Designing a minibinder against flavodoxin

The target is flavodoxin from Campylobacteraceae.

Target sequence: MNDLAIFYGSTSGATQEVCELIANNLSADIYDVKCANTEDFKRYNKFIFASSTYGDGALQDDWAEKINLLDEIDFHGKTVALVSIGNQERHAENFCSSIVDFLPKIKGANLVGQSELDGYKFEKSSAFINDKFIGLCVDFKGDSKWKSRVLKWCEKVKKEF

Starting binder sequence: NPAEGDFAQILSKFSNDTLAALGEALIERIRSTSSSERKLDYAYVLRNIALKIQENLDAGDGASGEEEAAFRAKIEELRREVERVRRAQ

In silico complex, binder last:
Amino acid sequence: MNDLAIFYGSTSGATQEVCELIANNLSADIYDVKCANTEDFKRYNKFIFASSTYGDGALQDDWAEKINLLDEIDFHGKTVALVSIGNQERHAENFCSSIVDFLPKIKGANLVGQSELDGYKFEKSSAFINDKFIGLCVDFKGDSKWKSRVLKWCEKVKKEF
Amino acid sequence: NPAEGDFAQILSKFSNDTLAALGEALIERIRSTSSSERKLDYAYVLRNIALKIQENLDAGDGASGEEEAAFRAKIEELRREVERVRRAQ
């Protein structure tokens, strides 16, 4: 049992695969949010919440159904990082935007894990603020070096947990 | 208001420029969603952003007179959006 837990919502498997790489590198327990309940969240003080983002900027469907469970969690003294999978070309106007939906749900948390643009090109992202992403934002299909991007982020964020 | 302290750690990491940019992103999310619950959630965060920018200005940190005036205008814009959302309920 690890101190860090990843809760992911994944439809096509891309977000799950990214989260499995993160979990191996950071030594995290991993949960599919579809199967999570409030007690699962209450076991941890360190979190990664991961969701794919689609062209309308929406959360992945399972996260959309479960996100209100976070209202039952007291995040004071707890640490949260955010992760999204998007598509720079197909969803250029809403690249990884959905992770801002977590902000009103993680009241009191220490938000960590900002990341750099690192050459990504999109039209607009709600998650890209003042030259940084508020979390890890990955183009799984469009970035052939996505593993290197994820591992670089893991080295940085582990110092913040 | 118990919610005011909830965002202090998140918001304290951000400069007033970053807080203003986050406020703009959340205004766009408010306007793009049909969910009243989400609109209220985002408006709550907007209110806390406006409070944090105000606190930073009152502390006198890092702003010229022109920069301060711009941030005070941003505070009013954010507060206006919060009021608009709440009235629609």

All structures and changes in binding described here are computed predictions, and none has been confirmed by measurement.

Step 1. Arginine in place of Leu22 in the binder is expected to lower affinity for the target sharply. In the starting design, our first parent, this helix 2 leucine rests against the target's Leu103 and Ile129. The mutant cannot be placed on the target with confidence, so its contacts are unknown. A long, charged side chain probably fits poorly into this hydrophobic patch, and the leucine stays.

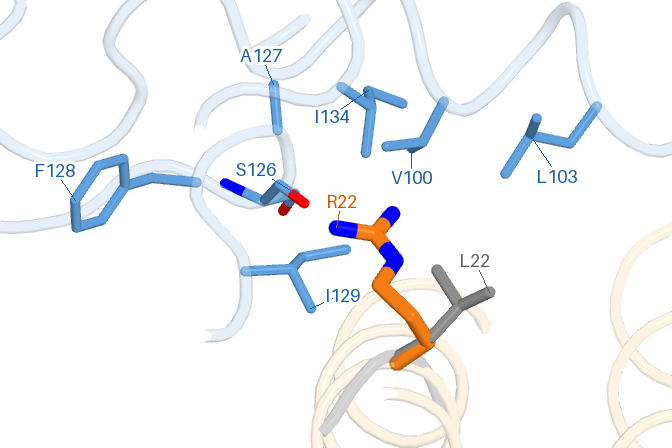
Arginine (orange) in place of binder Leu22 (gray), overlaid on the parent's pose, with target residues including Leu103 and Ile129 in blue. Here and below, any dashes link polar atoms that lie close in one sampled model; some don't hold up in repeat predictions, and the text doesn't count them.

Step 2. What tyrosine in place of Phe7 does, basically, is leave predicted binding about as it was. Either ring, projecting from helix 1, lies against the target's Pro104 and Lys107, and tyrosine adds hydrogen bonds to the target backbone at Leu103 and Pro104. These may only repay the cost of taking the hydroxyl out of water. The parent is unchanged.

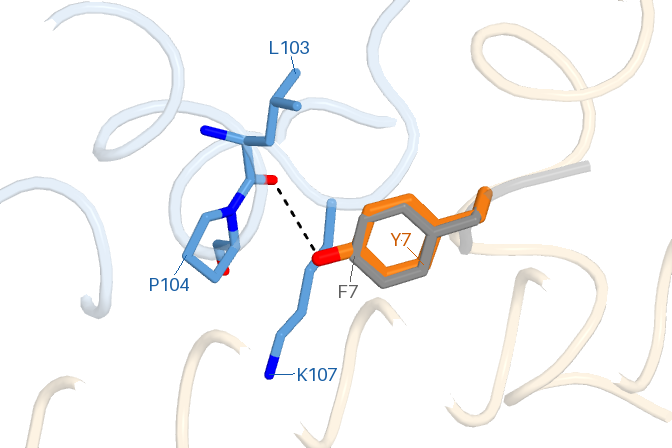
Tyrosine in place of binder Phe7, beside target Leu103, Pro104 and Lys107.

Step 3. With threonine in place of Ile10, predicted affinity increases relative to the parent. The helix 1 isoleucine touches the target's Ile106 and Leu111, whereas threonine hydrogen-bonds to the target backbone at Ile106, Gly108 and Ala109. A loop often leaves backbone groups free to pair with a small hydroxyl side chain. That gain seems to outweigh some packing lost by the binder's Asp6, Phe7 and Gln9, and this design becomes the parent.

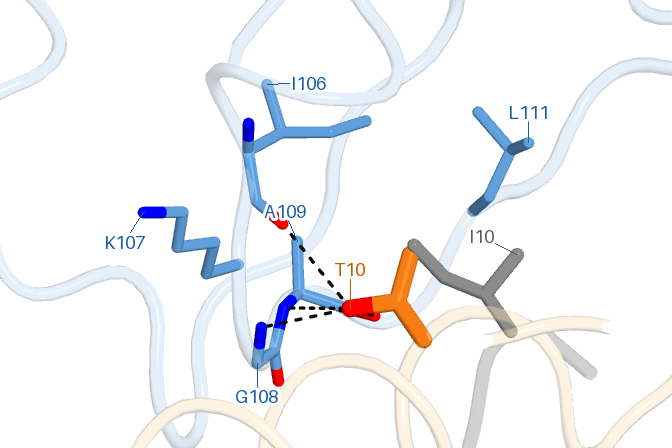
Threonine in place of binder Ile10, with target Ile106, Gly108, Ala109 and Leu111.

Step 4. Binding is evaluated for arginine in place of Ala21, which is predicted to hurt it. The helix 2 alanine only grazes the target's Ile129. Arginine reaches target Asn130 with a hydrogen bond, but the backbone bond between binder Asp6 and target Gly108 disappears. The larger residue may disturb how the binder sits, and it is not kept.

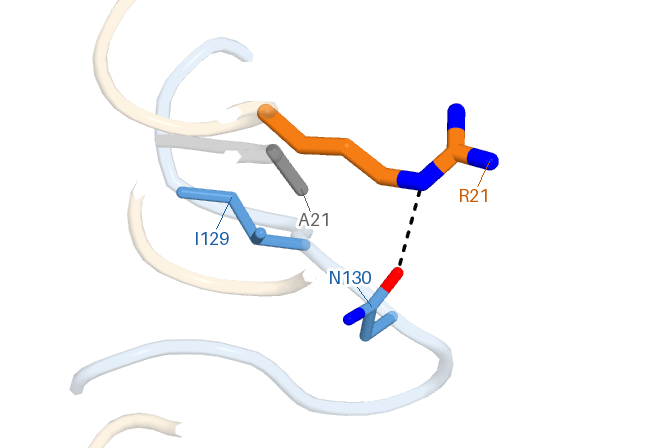
Arginine in place of binder Ala21, near target Ile129 and Asn130.

Step 5. Serine in place of Arg38: a worse binder, by prediction. The helix 3 arginine lies against the target's Asp101, though also near the like charge of target Lys105. Serine removes that repulsion but makes no lasting contact of its own. A long, positive side chain beside the aspartate appears to be worth its cost, so Arg38 remains.

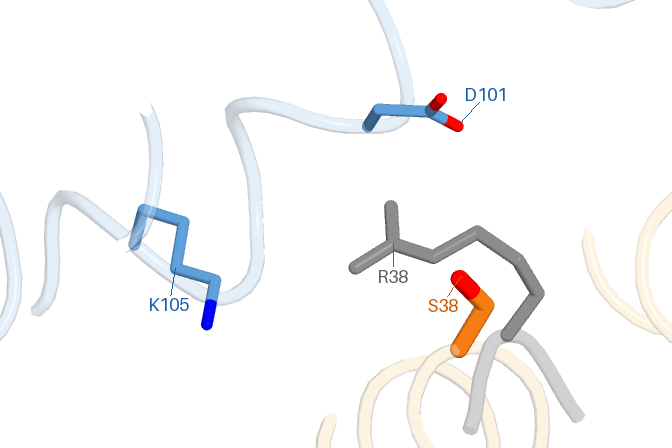
Serine in place of binder Arg38, with target Asp101 and Lys105.

Step 6. Threonine in place of Ala21 in the binder is expected to lower affinity greatly. It meets the target's Ile129 more fully than alanine does, but binder Val45 loses contact with target Leu103. Taken with the arginine result, this suggests that position 21 suits a small residue. Threonine may fare especially badly because it branches close to the backbone, which is awkward in a helix. The parent keeps alanine.

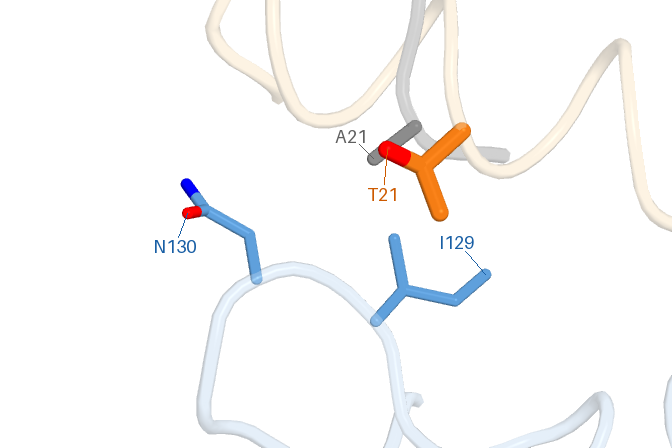
Threonine in place of binder Ala21, near target Ile129 and Asn130.

Step 7. What alanine in place of Leu26 does is greatly reduce modelled binding. The helix 2 leucine covers the target's Val100, which alanine is too short to reach. Binder Tyr42 picks up contact with that valine, while binder Val45 loses target Leu103. The rearrangement apparently cannot replace the leucine's hydrophobic packing, and the mutation is dropped.

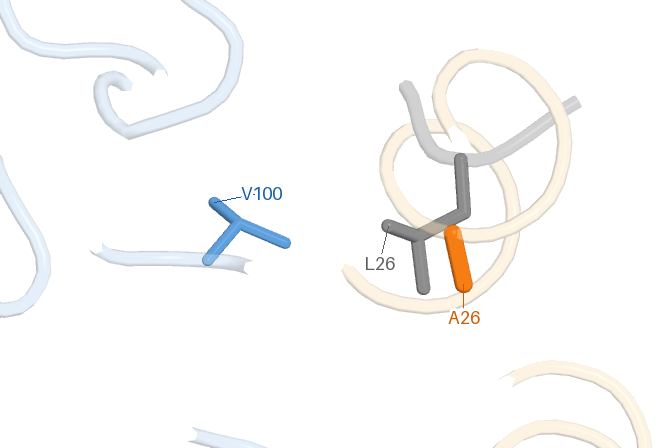
Alanine in place of binder Leu26, opposite target Val100.

Step 8. With alanine in place of Arg29, computed affinity falls far below the parent's. From helix 2, the arginine forms a salt bridge with the target's Asp101, hydrogen-bonds to the backbone of its Gly57, and lies along its Ser97, Val100 and Ser126. Alanine holds none of these contacts. Losing charge, hydrogen bonding and packing together probably explains the size of the effect, and Arg29 stays.

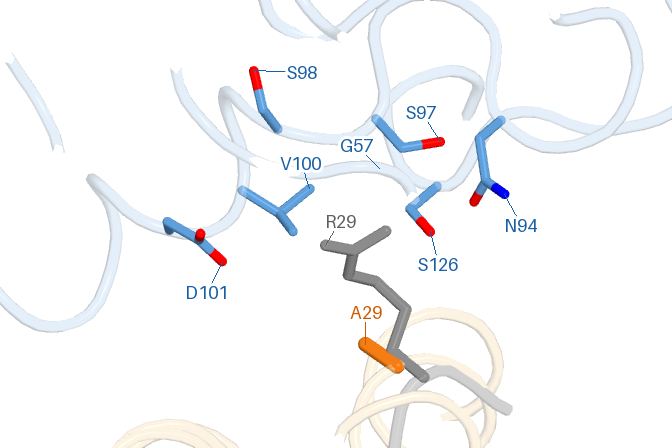
Alanine in place of binder Arg29, with target Gly57, Ser97, Val100, Asp101 and Ser126.

Step 9. Binding is evaluated for asparagine in place of Phe14, which is predicted to hurt it badly. This phenylalanine, in a binder loop, only brushes the target's Leu111 and Gln114. Asparagine keeps just the light touch on Gln114, and binder Phe7 loses target Lys107. These modest changes do not explain so large an effect, although the ring might help support the binder's own fold. Phe14 is retained.

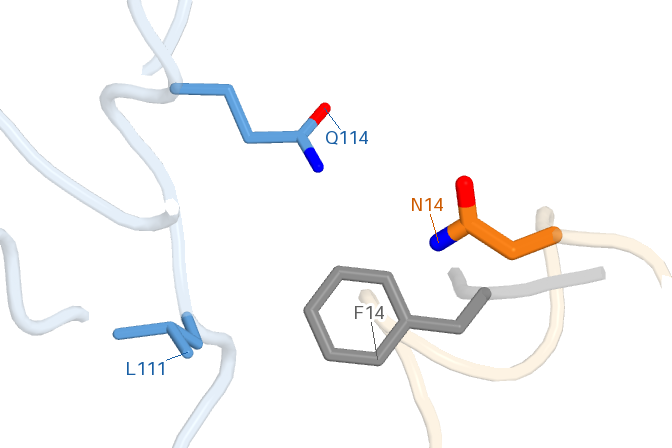
Asparagine in place of binder Phe14, near target Leu111 and Gln114.

Step 10. Lysine in place of Glu28: weaker predicted binding. The helix 2 glutamate forms a salt bridge with the target's Lys124, and the mutation puts a positive charge beside that same lysine. Turning an attraction into a repulsion is the likely cause, and the parent keeps its glutamate.

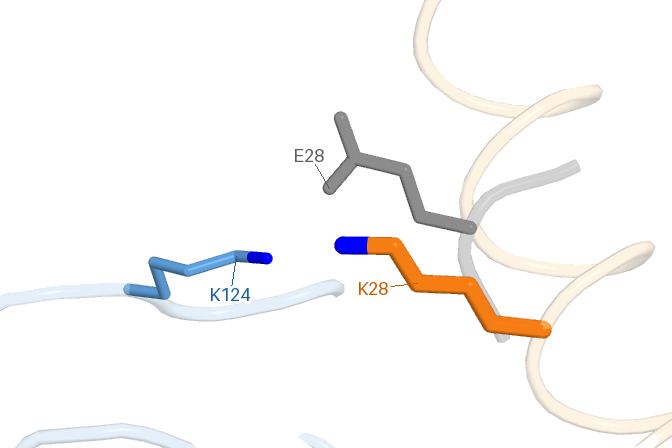
Lysine in place of binder Glu28, beside target Lys124.

Step 11. Phenylalanine in place of Glu37 in the binder is expected to lower affinity. The helix 3 glutamate makes only glancing contact with the target's Asn68, and the ring finds no stable partner. The contacts say little about the cause, though a hydrophobic group may be ill suited to this polar edge. The mutation is set aside.

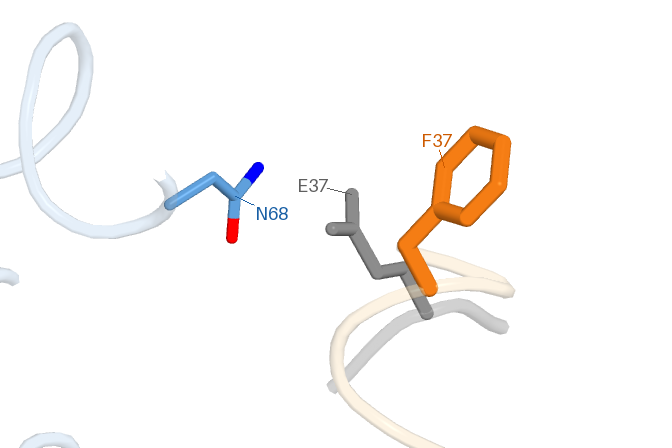
Phenylalanine in place of binder Glu37, near target Asn68.

Step 12. What isoleucine in place of Asp41 does is reduce predicted binding. The helix 3 aspartate sits against the target's Pro104, which isoleucine hardly reaches. Nearby, binder Tyr44 and Val45 lose their contacts with target Lys107 and Leu103, respectively. Helix 1 gains contacts, but these seem not to make up for a loosened helix 3. Asp41 stays.

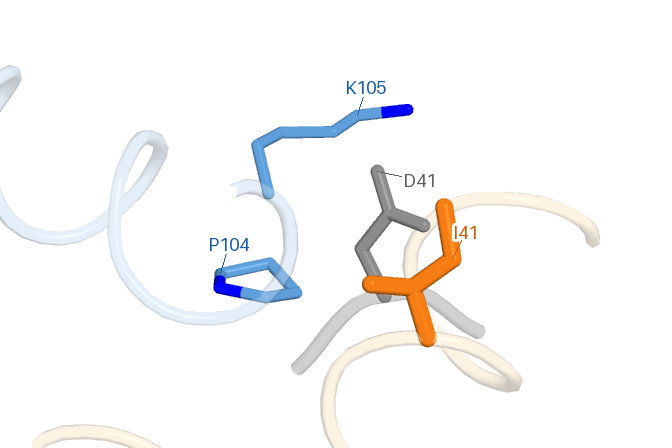
Isoleucine in place of binder Asp41, with target Pro104 and Lys105.

Step 13. With aspartate in place of Phe7, predicted affinity rises far above the parent's. In the parent, the ring touches the target's Leu103 and Lys107. Aspartate keeps the Lys107 contact and takes over two roles from binder Asp6: a hydrogen bond to target His76 and a backbone-to-backbone bond with target Gly108. Asp6 now bonds to His76 through its own backbone, while binder Gln9 and Thr10 gain packing against target Gly108 and Leu111. A short, polar residue seems to let helix 1 settle against these loops better than either aromatic ring does. This design becomes the parent.

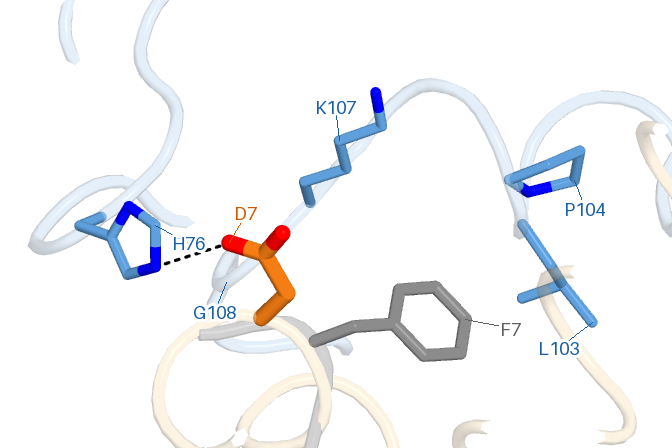
Aspartate in place of binder Phe7, with target His76, Leu103, Lys107 and Gly108.

Step 14. Binding is evaluated for tryptophan in place of Thr10, which is expected to hurt it. The ring contacts the target's Leu103 and Leu111 but gives up threonine's hydrogen bonds to the target backbone, and binder Phe14 loses its packing against Leu111. As the comparison with isoleucine also suggests, this site seems to value a small hydrogen-bonding group over hydrophobic bulk. Thr10 is kept.

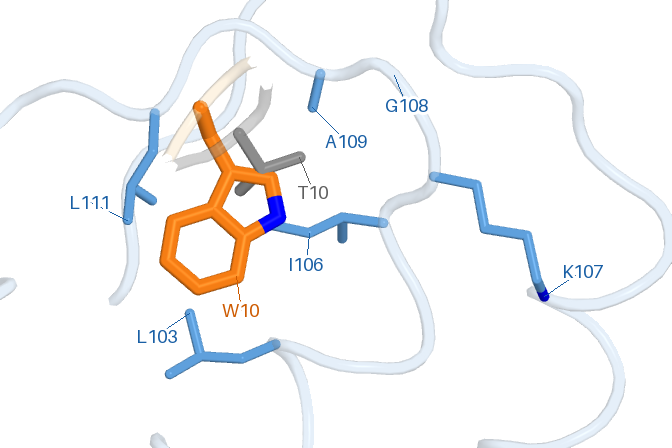
Tryptophan in place of binder Thr10, with target Leu103, Ile106, Gly108, Ala109 and Leu111.

Step 15. Tyrosine in place of Leu22: a much worse binder in the prediction. Tyrosine still touches the target's Ile129 but trades target Leu103 for Ile134, and the hydrogen bonds from binder Asp6 and Asp7 to target His76 and Gly108 are lost. Together with the arginine result, this points to a site that needs a nonpolar side chain of about leucine's size. The parent stands.

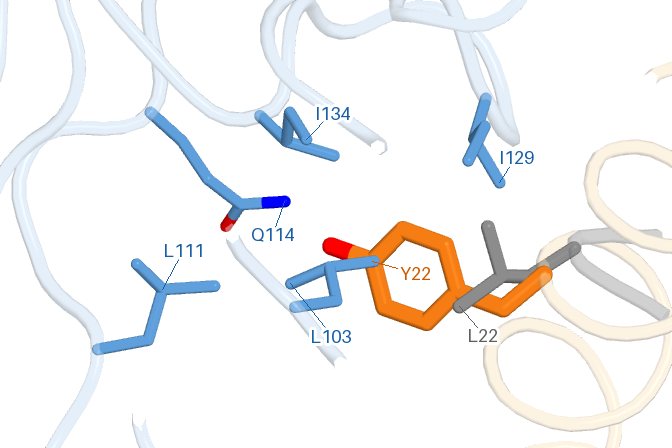
Tyrosine in place of binder Leu22, with target Leu103, Ile129 and Ile134.

Step 16. Glutamine in place of Thr18 in the binder is expected to raise affinity. The helix 2 threonine hydrogen-bonds to the target's Asn130, whereas the longer glutamine bonds to target Gln114 and lies against Ile129. Binder Phe14 gains packing on those same two residues, and binder Lys13 forms a salt bridge with target Glu160. These gains appear to outweigh the contacts lost between binder Arg29 and target Ser126 and between binder Asp6 and target His76. The mutation is carried forward into a new parent.

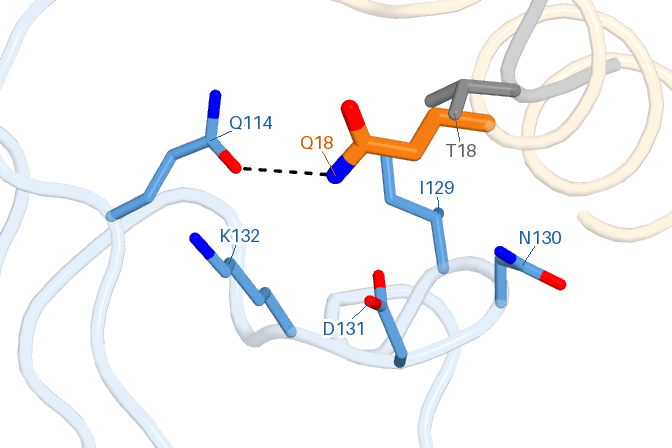
Glutamine in place of binder Thr18, with target Gln114, Ile129 and Asn130.

Step 17. What glutamine in place of Arg29 does is sharply reduce computed binding. The salt bridge to the target's Asp101 is lost, along with the contacts to its Gly57 and Val100. The binder shifts on the target, leaving glutamine bonded to the backbone of target Ala109, and binder Lys13 parts from target Glu160. Since neither alanine nor glutamine can stand in, arginine's charge and reach probably both matter. The parent is unchanged.

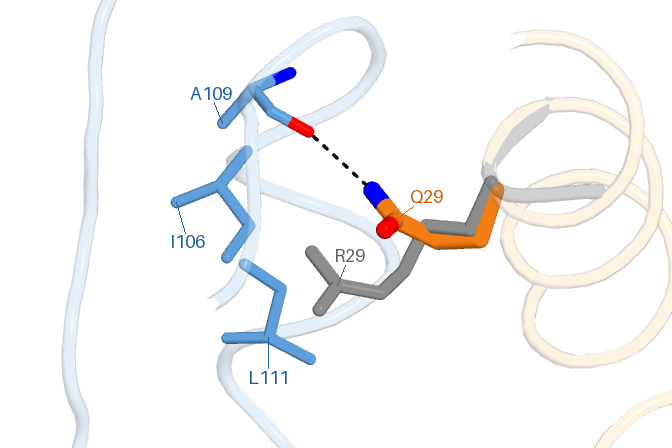
Glutamine in place of binder Arg29, with the parent overlaid on the new pose near target Ile106, Ala109 and Leu111.

Step 18. With methionine in place of Gln18, predicted affinity decreases steeply from the parent's. Methionine touches the target's Ile129 and Asn130 but makes no hydrogen bond to its Gln114. Binder Phe14 also loses Gln114, and binder Asp7 loses its backbone bond to target Gly108. Both threonine and glutamine offer a polar group here, which suggests that packing alone is not enough. Gln18 stays.

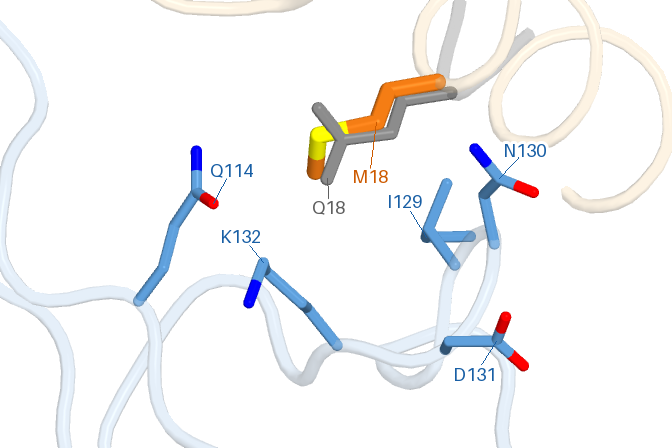
Methionine in place of binder Gln18, with target Gln114, Ile129 and Asn130.

The best design overall carries aspartate in place of Phe7, threonine in place of Ile10 and glutamine in place of Thr18. It is predicted to bind far better than the starting design, and its interface is modelled with confidence.

Final binder sequence: NPAEGDDAQTLSKFSNDQLAALGEALIERIRSTSSSERKLDYAYVLRNIALKIQENLDAGDGASGEEEAAFRAKIEELRREVERVRRAQ

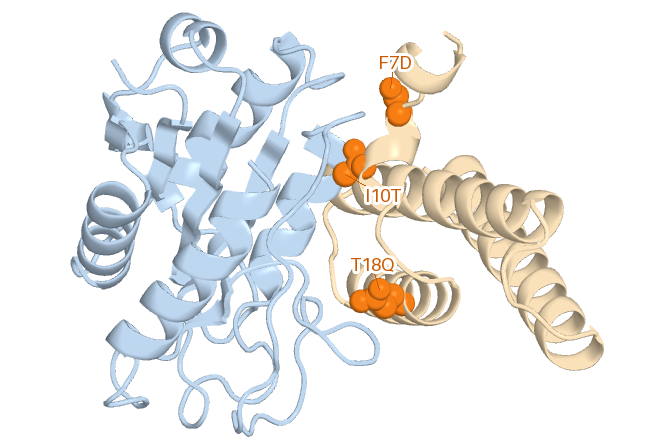
The final complex, with the target pale blue, the binder pale orange and the side chains that differ from the start as orange spheres.

Against this target, the predictions favor compact polar residues where helix 1 meets the target's loops: aspartate at binder position 7 for target His76 and Gly108, and threonine at 10 for the backbone around target Ile106 and Ala109. On helix 2 they favor glutamine at 18 to reach target Gln114, a small alanine at 21, and leucines at 22 and 26 to cover target Val100, Leu103 and Ile129. The binder's loop does better with phenylalanine at 14 than with asparagine.

Around this core, the predictions favor matched charges, above all binder Arg29 with target Asp101, supported by binder Glu28, Arg38 and Asp41 near target Lys124, Asp101 and Lys105, respectively. They disfavor aromatic rings at binder position 7, hydrophobic replacements at 10, 18, 37 and 41, larger residues at 21 and 22, shorter ones at 26, 29 and 38, and a reversed charge at 28.